Replacements in a minibinder against 7,8-dihydroneopterin aldolase

The target is 7,8-dihydroneopterin aldolase from Thermoclostridium stercorarium.

Target sequence: MLKIKLNNMQFYGYHGVLPEEKKLGQIFQVDVVVYISEECIKNDNLENTVNYVEIYNIVKNEIENQRYNLIEFLAERIAEKIHSFYSKPITRIIVRIRKPSAPINGILDYAEVEVDKNYG

Starting binder sequence: EEYYFDPDSGNWYTEEVAEAKRKMSQYHNKVLQLAVKGREDEGFSEESKKEMKELASMYEEYFNEIKDKLPKREAENYKRMLKNMKEFYKEVVQ

A model of the two together, with the target as the first chain:
């Protein structure tokens, strides 16, 4: 099973339940791992695999151009959009979203949500 | 010994850049906390206004120090965060 990872993508967004989050915004950090059937790499053919630039752009669009209350819902939407675009080759998607501006009292670096979706 | 890998550029950040990024995130988080407090208190104290201004200023100092050492997309994110903090402060002091 082949994995493609896009680690620590950073975008500015306005997701969150607090009015201040919706107004001020913040940086969101995103990881995406997609699992691809090895059959899709038998040929050197781009049509049978995933383009990580397109995955990056899907994530960028959801973070920058949508506004959700819950980052776990945002993560679910990202996984759904990626899978809808690449439904045949992708068998599993992991999406992690971090808020690096989360409160830190010297013990916590960030809050993180992870969704793990199996399609195959 | 701390390495901060940037997956977009494939470059490693120096410890100074990584520390500046951590400080900037902390300052923005504190501005968010002060903004929430002001709404909950139905007003901002002069202490909160002063602190909010100082946090934005410290953020800007770090940003200016590292902006040319960051990938363009990352620098634009920090620039927008600074702009939004400054605009929020102006609304608070009106």
């Amino acid at each position: 099973m082949l994995k493609i990872k896009l680690n620590n993508m950073q975008f500015y967004g306005y997701h969150g339940v607090l009015p201040e989050e919706k107004k001020l915004g913040q940086i969101f950090q995103v990881d995406v791992v997609v699992y691809i059937s090895e059959e899709c790499i038998k040929n050197d053919n781009l049509e049978n695999t995933v383009n990580y630039v397109e995955i990056y752009n899907i994530v960028k669009n959801e973070i920058e151009n949508q506004r959700y209350n819950l980052i776990e819902f945002l993560a679910e939407r990202i996984a759904e959009k990626i899978h809808s675009f690449y439904s045949k080759p992708i068998t599993r998607i992991i999406v992690r979203i971090r808020k690096p501006s989360a409160p830190i009292n010297g013990i916590l670096d960030y809050a993180e949500v992870e969704v793990d979706k199996n399609y195959g | 010994e701390e390495y901060y890998f940037d997956p977009d550029s494939g470059n490693w950040y120096t410890e100074e850049v990584a520390e500046a990024k951590r400080k900037m995130s902390q300052y923005h988080n504190k501005v968010l906390q002060l903004a929430v407090k002001g709404r909950e208190d139905e007003g901002f104290s002069e202490e909160s206004k002063k602190e909010m201004k100082e946090l934005a200023s410290m953020y800007e100092e770090y940003f200016n120090e590292i902006k040319d050492k960051l990938p363009k997309r990352e620098a634009e994110n920090y620039k927008r965060m600074l702009k939004n903090m400054k605009e929020f402060y102006k609304e608070v002091v009106q």

All structures here are predictions, and every outcome comes from scoring their interfaces rather than from measurement.

Step 1. The starting binder received Pro7Ala/Leu32Phe/Arg39Lys. Pro7, in a loop, had grazed the target's Asn7 and Asn8. On helix 1, Leu32 had rested against target Glu20 and Leu24, while Arg39 lay against Pro19 and formed a salt bridge with Glu20. The variant was a far poorer predicted binder. Ala7 had no steady contact, Phe32 exchanged Leu24 for Glu21 and Pro103, and Lys39 touched Glu20 without the salt bridge. Losing that charge pair and a hydrophobic contact may both have mattered. The starting binder remained the working design.

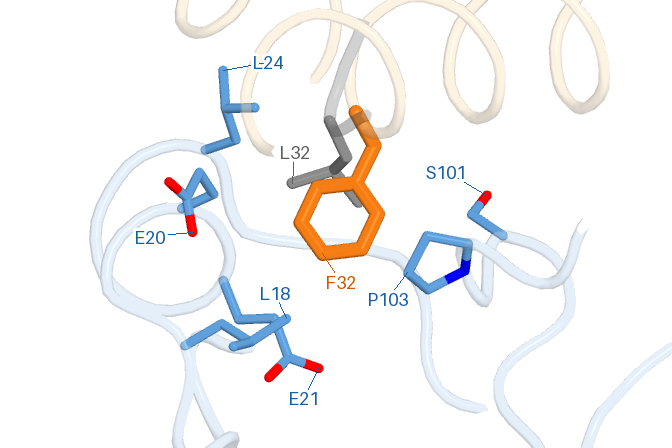
Leu32Phe near target Glu20, Glu21, Leu24 and Pro103, with the old side chain gray, the new one orange and target residues blue. Dashes in these pictures mark polar contacts in a single prediction; some don't hold up in repeat predictions, and the text doesn't count them.

Step 2. Leu32His/Arg39Ile/Arg80Tyr altered the same two helix 1 residues beside target Glu20, along with Arg80 on helix 3, which had lain against target Tyr12. Predicted affinity decreased sharply. The binder could not be placed reliably, so no new contacts could be read. Isoleucine cannot form a salt bridge and histidine is more polar than leucine, but these are only possible causes.

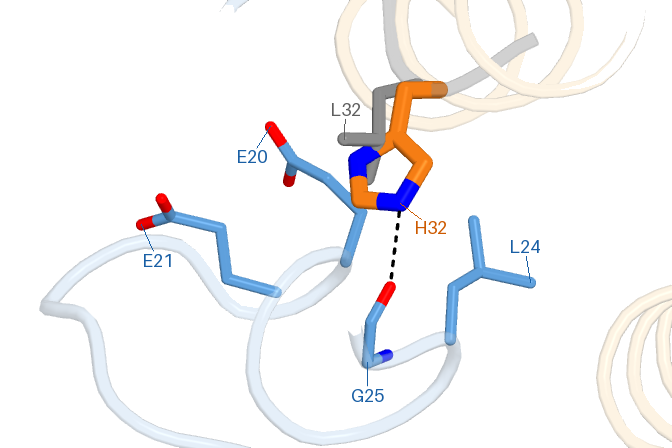
Leu32His with target Glu20, Glu21, Leu24 and Gly25.

Step 3. Next came Phe5Val/Glu74Asp/Glu91Pro. Phe5, in the first strand, had no steady target contact; on helix 3, Glu74 had brushed target Gln10 and Glu91 had formed a salt bridge with Lys23. This combination was inferior by the score. None of the new residues held a contact. Proline removed the charge pairing with Lys23 and, lacking a backbone NH, may also have disturbed the end of the helix.

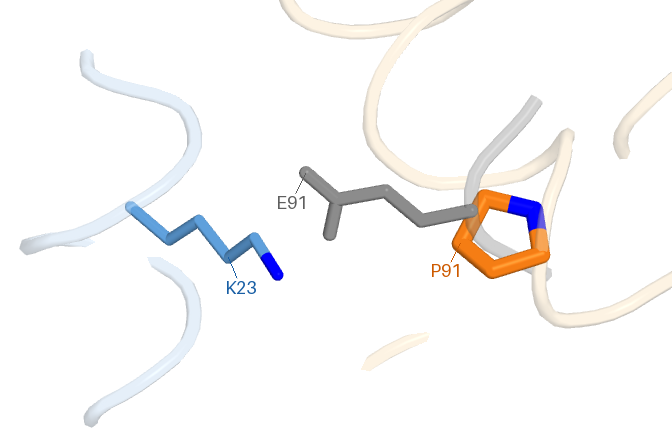
Glu91Pro beside target Lys23.

Step 4. Met81Ala shortened a helix 3 side chain that had pressed against target Tyr12 and Ile27. The result was a predicted gain, and it became the working design. Ala81 retained only Tyr12, but helix 1 changed its contacts: binder Ser25 gained hydrogen bonds to target Ser101, while binder His28 gave up its bond to Ser101 and settled against Tyr12. Methionine had probably crowded this spot, so that removing bulk let neighbouring residues fit more closely.

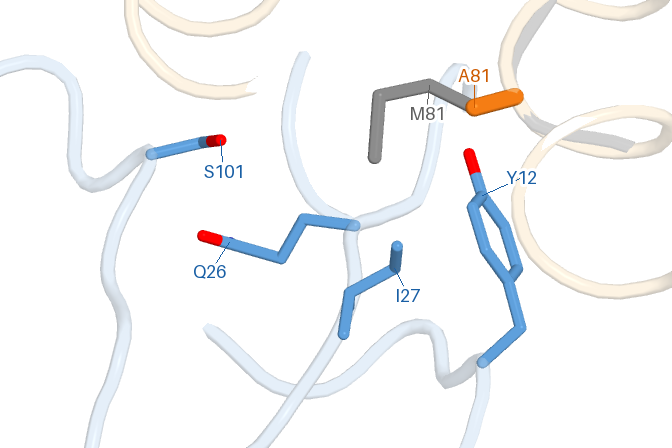
Met81Ala among target Tyr12, Gln26, Ile27 and Ser101.

Step 5. Asn77Leu/Arg80Gln/Phe88Tyr lay entirely on helix 3. Asn77 had hydrogen-bonded to the backbone of target Gln10 and touched Phe11 and Ile27; Arg80 had contacted Tyr12, and Phe88 had covered Lys23 and Leu24. The variant was expected to be a stronger binder, and all three replacements were carried forward. Gln80 and Tyr88 kept their predecessors' partners, whereas Leu77 traded the hydrogen bond for packing across Gln10, Phe11, Tyr12 and Ile27. Leucine plausibly suited this largely nonpolar strand surface, although the step did not separate the three contributions.

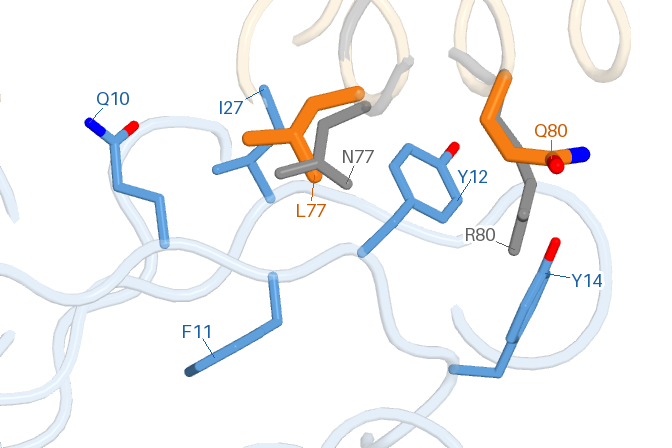
Asn77Leu and Arg80Gln with target Gln10, Phe11, Tyr12, Tyr14 and Ile27.

Step 6. Tyr88Asp put a short acidic side chain in place of the ring lying over target Lys23 and Leu24. It produced a predicted loss. Asp88 touched only Lys23, with no salt bridge. Binder Glu91 and Val92 picked up packing on Lys23 and Leu24, respectively, but binder Asn29 lost its hydrogen bond to the target's Ser101 backbone. The ring's broad cover of leucine and the lysine's carbon chain was probably worth more than a nearby negative charge.

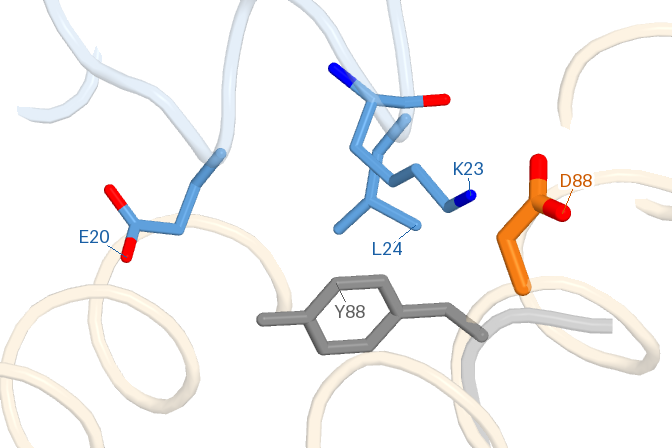
Tyr88Asp near target Glu20, Lys23 and Leu24.

Step 7. In Glu74Gln/Leu77Phe/Asn84Lys, the outgoing Glu74 had only skimmed target Gln10, while Leu77 had spanned Gln10, Phe11, Tyr12 and Ile27. Asn84 had touched Leu24 and hydrogen-bonded to its backbone, as well as to Tyr12 and Tyr14. The design emerged as a poorer predicted binder. Gln74 gained a hydrogen bond to Gln10 and Phe77 kept leucine's partners, but Lys84 merely leaned on Tyr14 and Leu24. The missing hydrogen-bond network was a likely cause, since lysine cannot both donate and accept as asparagine's compact amide does. Phenylalanine's bulk may also have contributed.

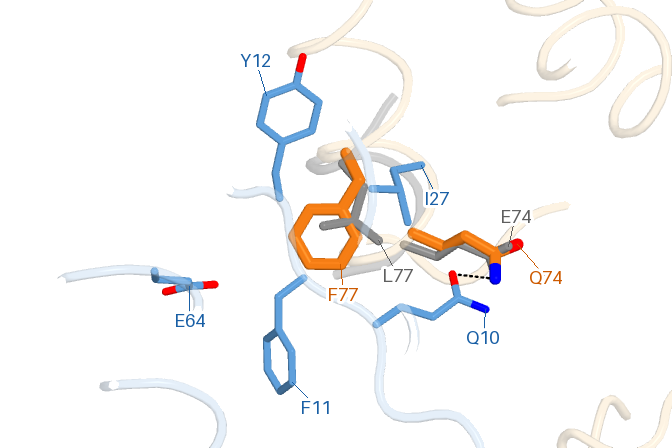
Leu77Phe and Glu74Gln with target Gln10, Phe11, Tyr12, Ile27 and Glu64.

Step 8. Leu77Ala trimmed the side chain that bridged target Gln10, Phe11, Tyr12 and Ile27. Predicted affinity decreased. Ala77 reached only Ile27. Because this replacement was made alone, it showed that leucine contributed to the prediction, most likely by filling space against the strands that a methyl group left empty.

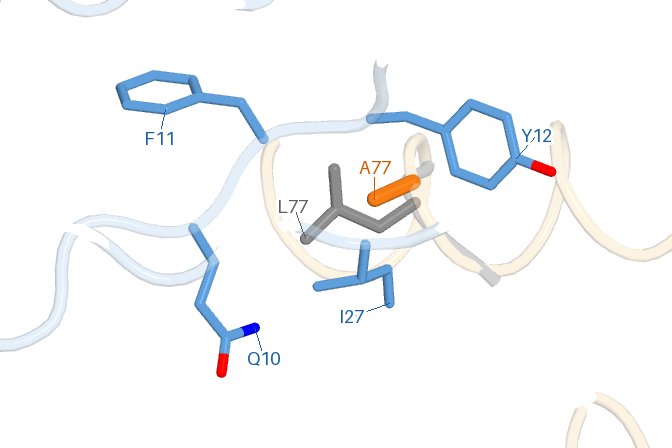
Leu77Ala facing target Gln10, Phe11, Tyr12 and Ile27.

Step 9. Leu32Tyr/Gln80Arg/Tyr88Gln involved both contacting helices. Leu32 by now sat among target Glu20, Leu24, Ser101 and Pro103; Gln80 touched Tyr12, and Tyr88 covered Lys23 and Leu24. A large predicted loss followed. Tyr32 made new hydrogen bonds to target Gln26 and the Gly25 backbone, but binder His28 lost its own bond to Gly25 and its contact with Tyr12. Arg80 still touched Tyr12, while Gln88 scarcely reached either partner. Tyrosine may have displaced existing interactions at one site while glutamine left the other uncovered.

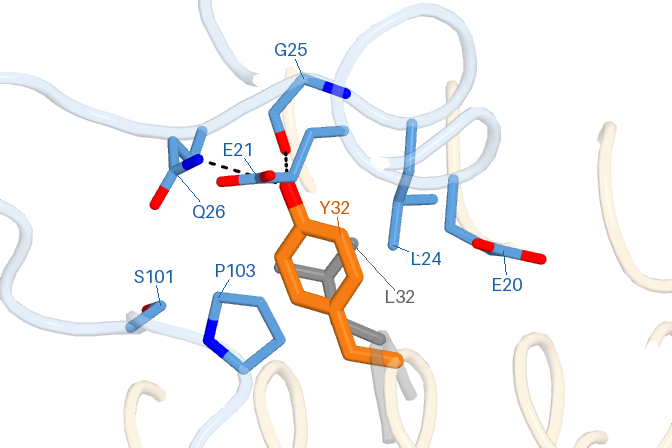
Leu32Tyr among target Glu20, Leu24, Gly25, Gln26 and Pro103.

Step 10. Asp8Gln/Arg39Ala/Gln80Leu changed a loop residue without steady contacts, the arginine paired with target Glu20, and the glutamine against target Tyr12. By the score, the variant was inferior. Binder Gln8 formed backbone hydrogen bonds with the target's Asn8 and Gln29, and Leu80 stayed on Tyr12, but Ala39 hardly reached Glu20. Binder His28 also lost packing on Tyr12 and Ser101. As in step 1, the lost salt bridge was a reasonable suspect, though not an isolated one.

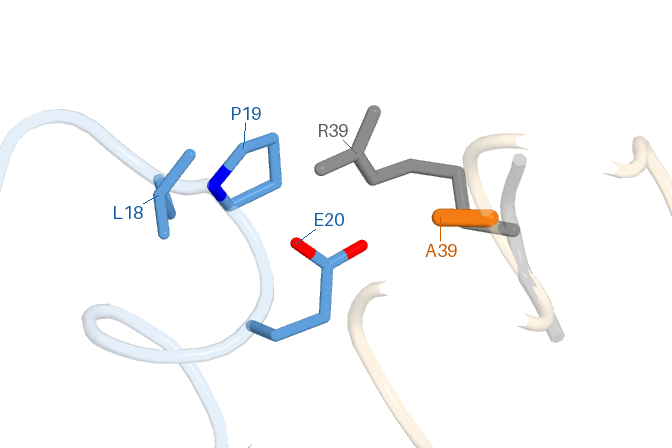
Arg39Ala near target Leu18, Pro19 and Glu20.

Step 11. Val36Asn/Leu77Gln/Tyr88Glu placed polar groups at three packing positions. Val36, on helix 1, had touched target Glu20, Leu77 the patch around Phe11 and Ile27, and Tyr88 both Lys23 and Leu24. The variant was expected to be a much weaker binder. Yet Asn36 kept its contact, Gln77 kept its partners and added hydrogen bonds to Gln10, and Glu88 formed a salt bridge with Lys23 while touching Leu24. Binder Arg39 did lose packing on Glu20. The contacts alone explained little; the new bonds may not have repaid the cost of stripping water from polar groups.

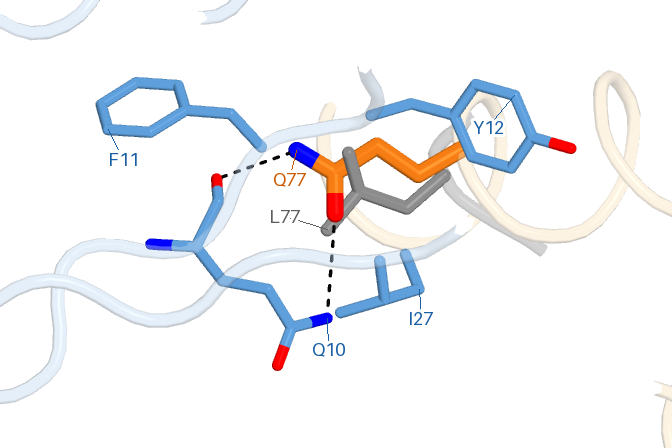
Leu77Gln with target Gln10, Phe11, Tyr12 and Ile27.

Step 12. The binder then received Asp8Ser/Ser25Thr/Asn29Thr. Asp8 had no steady partner. On helix 1, Ser25 had made a backbone hydrogen bond with target Ser101, and Asn29 had touched Ser101 and bonded to the backbone there and at Ala102. Predicted affinity increased, making this the working design. Ser8 formed a backbone hydrogen bond with target Asn8, Thr25 lay against Pro100, and Thr29 both touched and hydrogen-bonded to Ser101. Threonine offers a methyl group alongside a hydroxyl, which may have suited this proline-rich loop, but the credit belonged to the set.

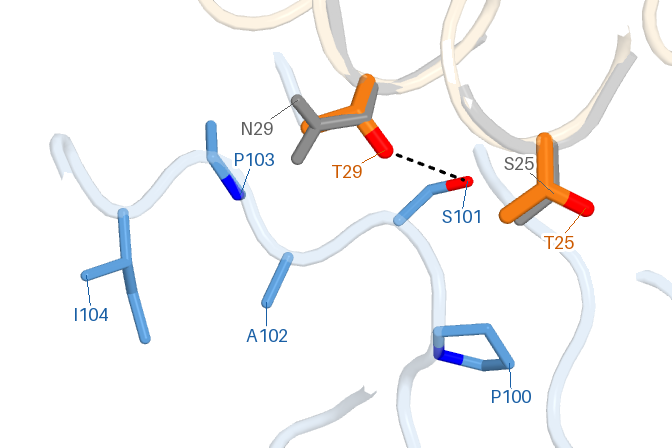
Asn29Thr and Ser25Thr along the target loop from Pro100 to Ile104.

Step 13. Ser9Tyr/Thr29Phe/Ala81Tyr introduced three aromatic rings. Ser9, in the binder's loop, had glanced off target Asn8 and Gln10; Thr29 had bonded to Ser101, and Ala81 had touched Tyr12. The outcome was a predicted loss. Tyr9 lay against Gln10, Phe29 met Ser101 and Ala102 without a hydrogen bond, and Tyr81 remained on Tyr12. Binder His28, however, lost the Tyr12 contact it had gained in step 4, consistent with renewed crowding at position 81. The missing threonine hydroxyl may have added to the cost.

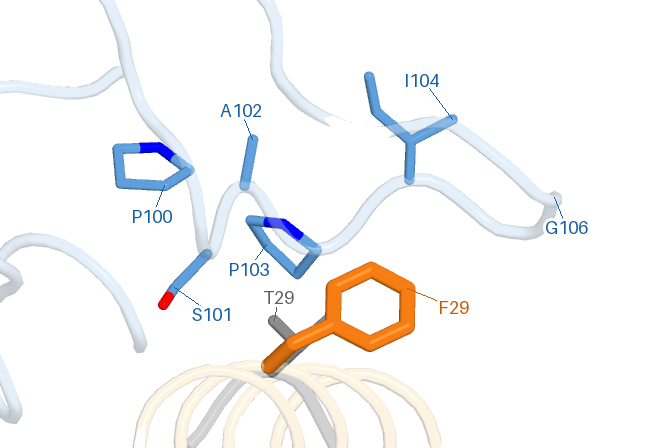
Thr29Phe beside target Pro100, Ser101, Ala102 and Pro103.

Step 14. Tyr3Leu/Ala18Ile/Lys69Glu affected the first strand, helix 1 and helix 2, at residues with no steady hold on the target. Predicted affinity was essentially unchanged, and the working design was retained. The new side chains made no steady contacts either, which probably explained the indifference.

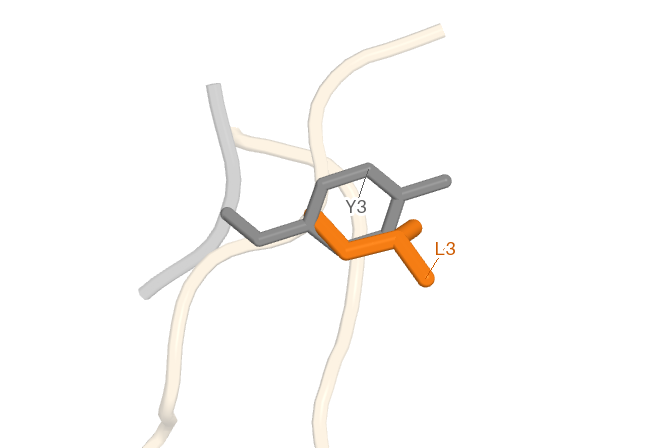
Tyr3Leu, with no target residue close enough to be drawn.

Step 15. Phe5Arg/Lys69Glu/Lys72Glu changed charges in the first strand, helix 2 and helix 3, where none of the old residues had a lasting target contact. The variant was comparable by the score and was not adopted. Its new residues also stayed off the target, suggesting that charge at these positions mattered little to the modelled interface.

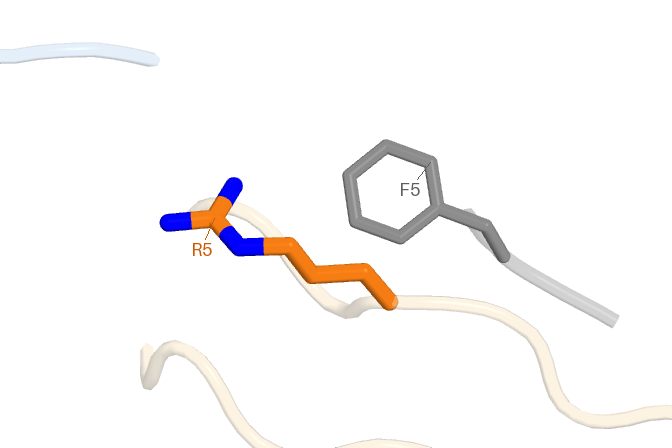
Phe5Arg, with no target residue near enough to appear.

Step 16. Leu32Met exchanged the leucine among target Glu20, Leu24, Ser101 and Pro103 for an unbranched hydrophobic side chain. It was about as good a predicted binder and was not carried forward. Met32 kept Leu24 and Pro103 and reached Glu21, while binder His28 traded its Tyr12 contact and Gly25 bond for a hydrogen bond to Ser101. Flexible methionine apparently supplied similar nonpolar packing, and the rearrangements may have balanced out.

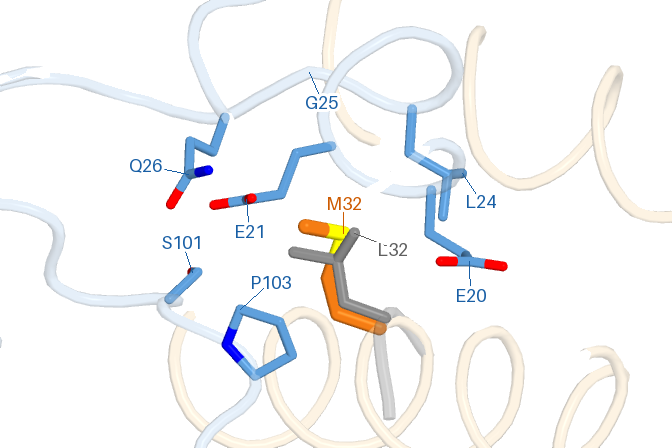
Leu32Met among target Glu20, Glu21, Leu24, Ser101 and Pro103.

The best design was the one from step 12, carrying Asp8Ser/Ser25Thr/Asn29Thr/Asn77Leu/Arg80Gln/Met81Ala/Phe88Tyr. It was a far better predicted binder than the starting design, and its interface was modelled with confidence.

Final binder sequence: EEYYFDPSSGNWYTEEVAEAKRKMTQYHTKVLQLAVKGREDEGFSEESKKEMKELASMYEEYFNEIKDKLPKREAELYKQALKNMKEYYKEVVQ

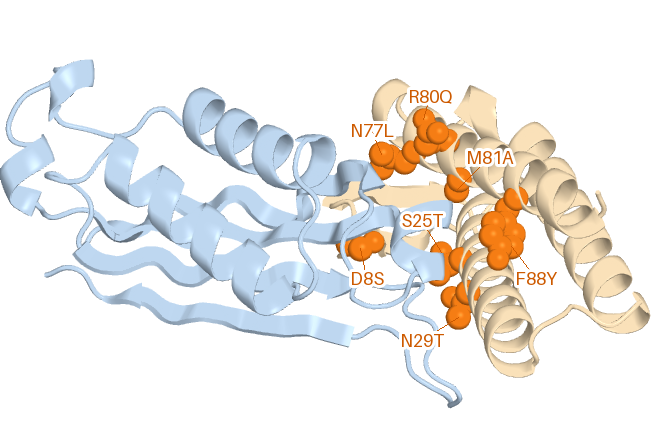
The whole final complex, with the target pale blue, the binder pale orange and side chains that differ from the start as orange spheres.

Against this target, the predictions favor closely fitted packing from two helices. On binder helix 3, the firmest evidence supports leucine at 77 over target Phe11, Tyr12 and Ile27, a small residue at 81 beside Tyr12, and an aromatic ring at 88 over Lys23 and Leu24. On helix 1, leucine or methionine suits position 32, between target Leu24 and Pro103.

The favored polar contacts rest on combined replacements and are less certain. They are binder Arg39 with target Glu20, binder Glu91 with target Lys23, and binder Asn84 with target Tyr12, Tyr14 and the Leu24 backbone. Threonines at binder positions 25 and 29 appear to suit the target's Pro100 and Ser101, while binder His28, never itself replaced, lies against target Tyr12, Gln26 and Ser101.

The predictions argue against bulk at binder position 81, alanine at 77, short or acidic residues at 88 and, more tentatively, rings at 32 or the loss of either salt bridge. Extra hydrogen bonds did not rescue variants that made the packing positions polar, and replacements confined to sites away from the interface brought no predicted gain.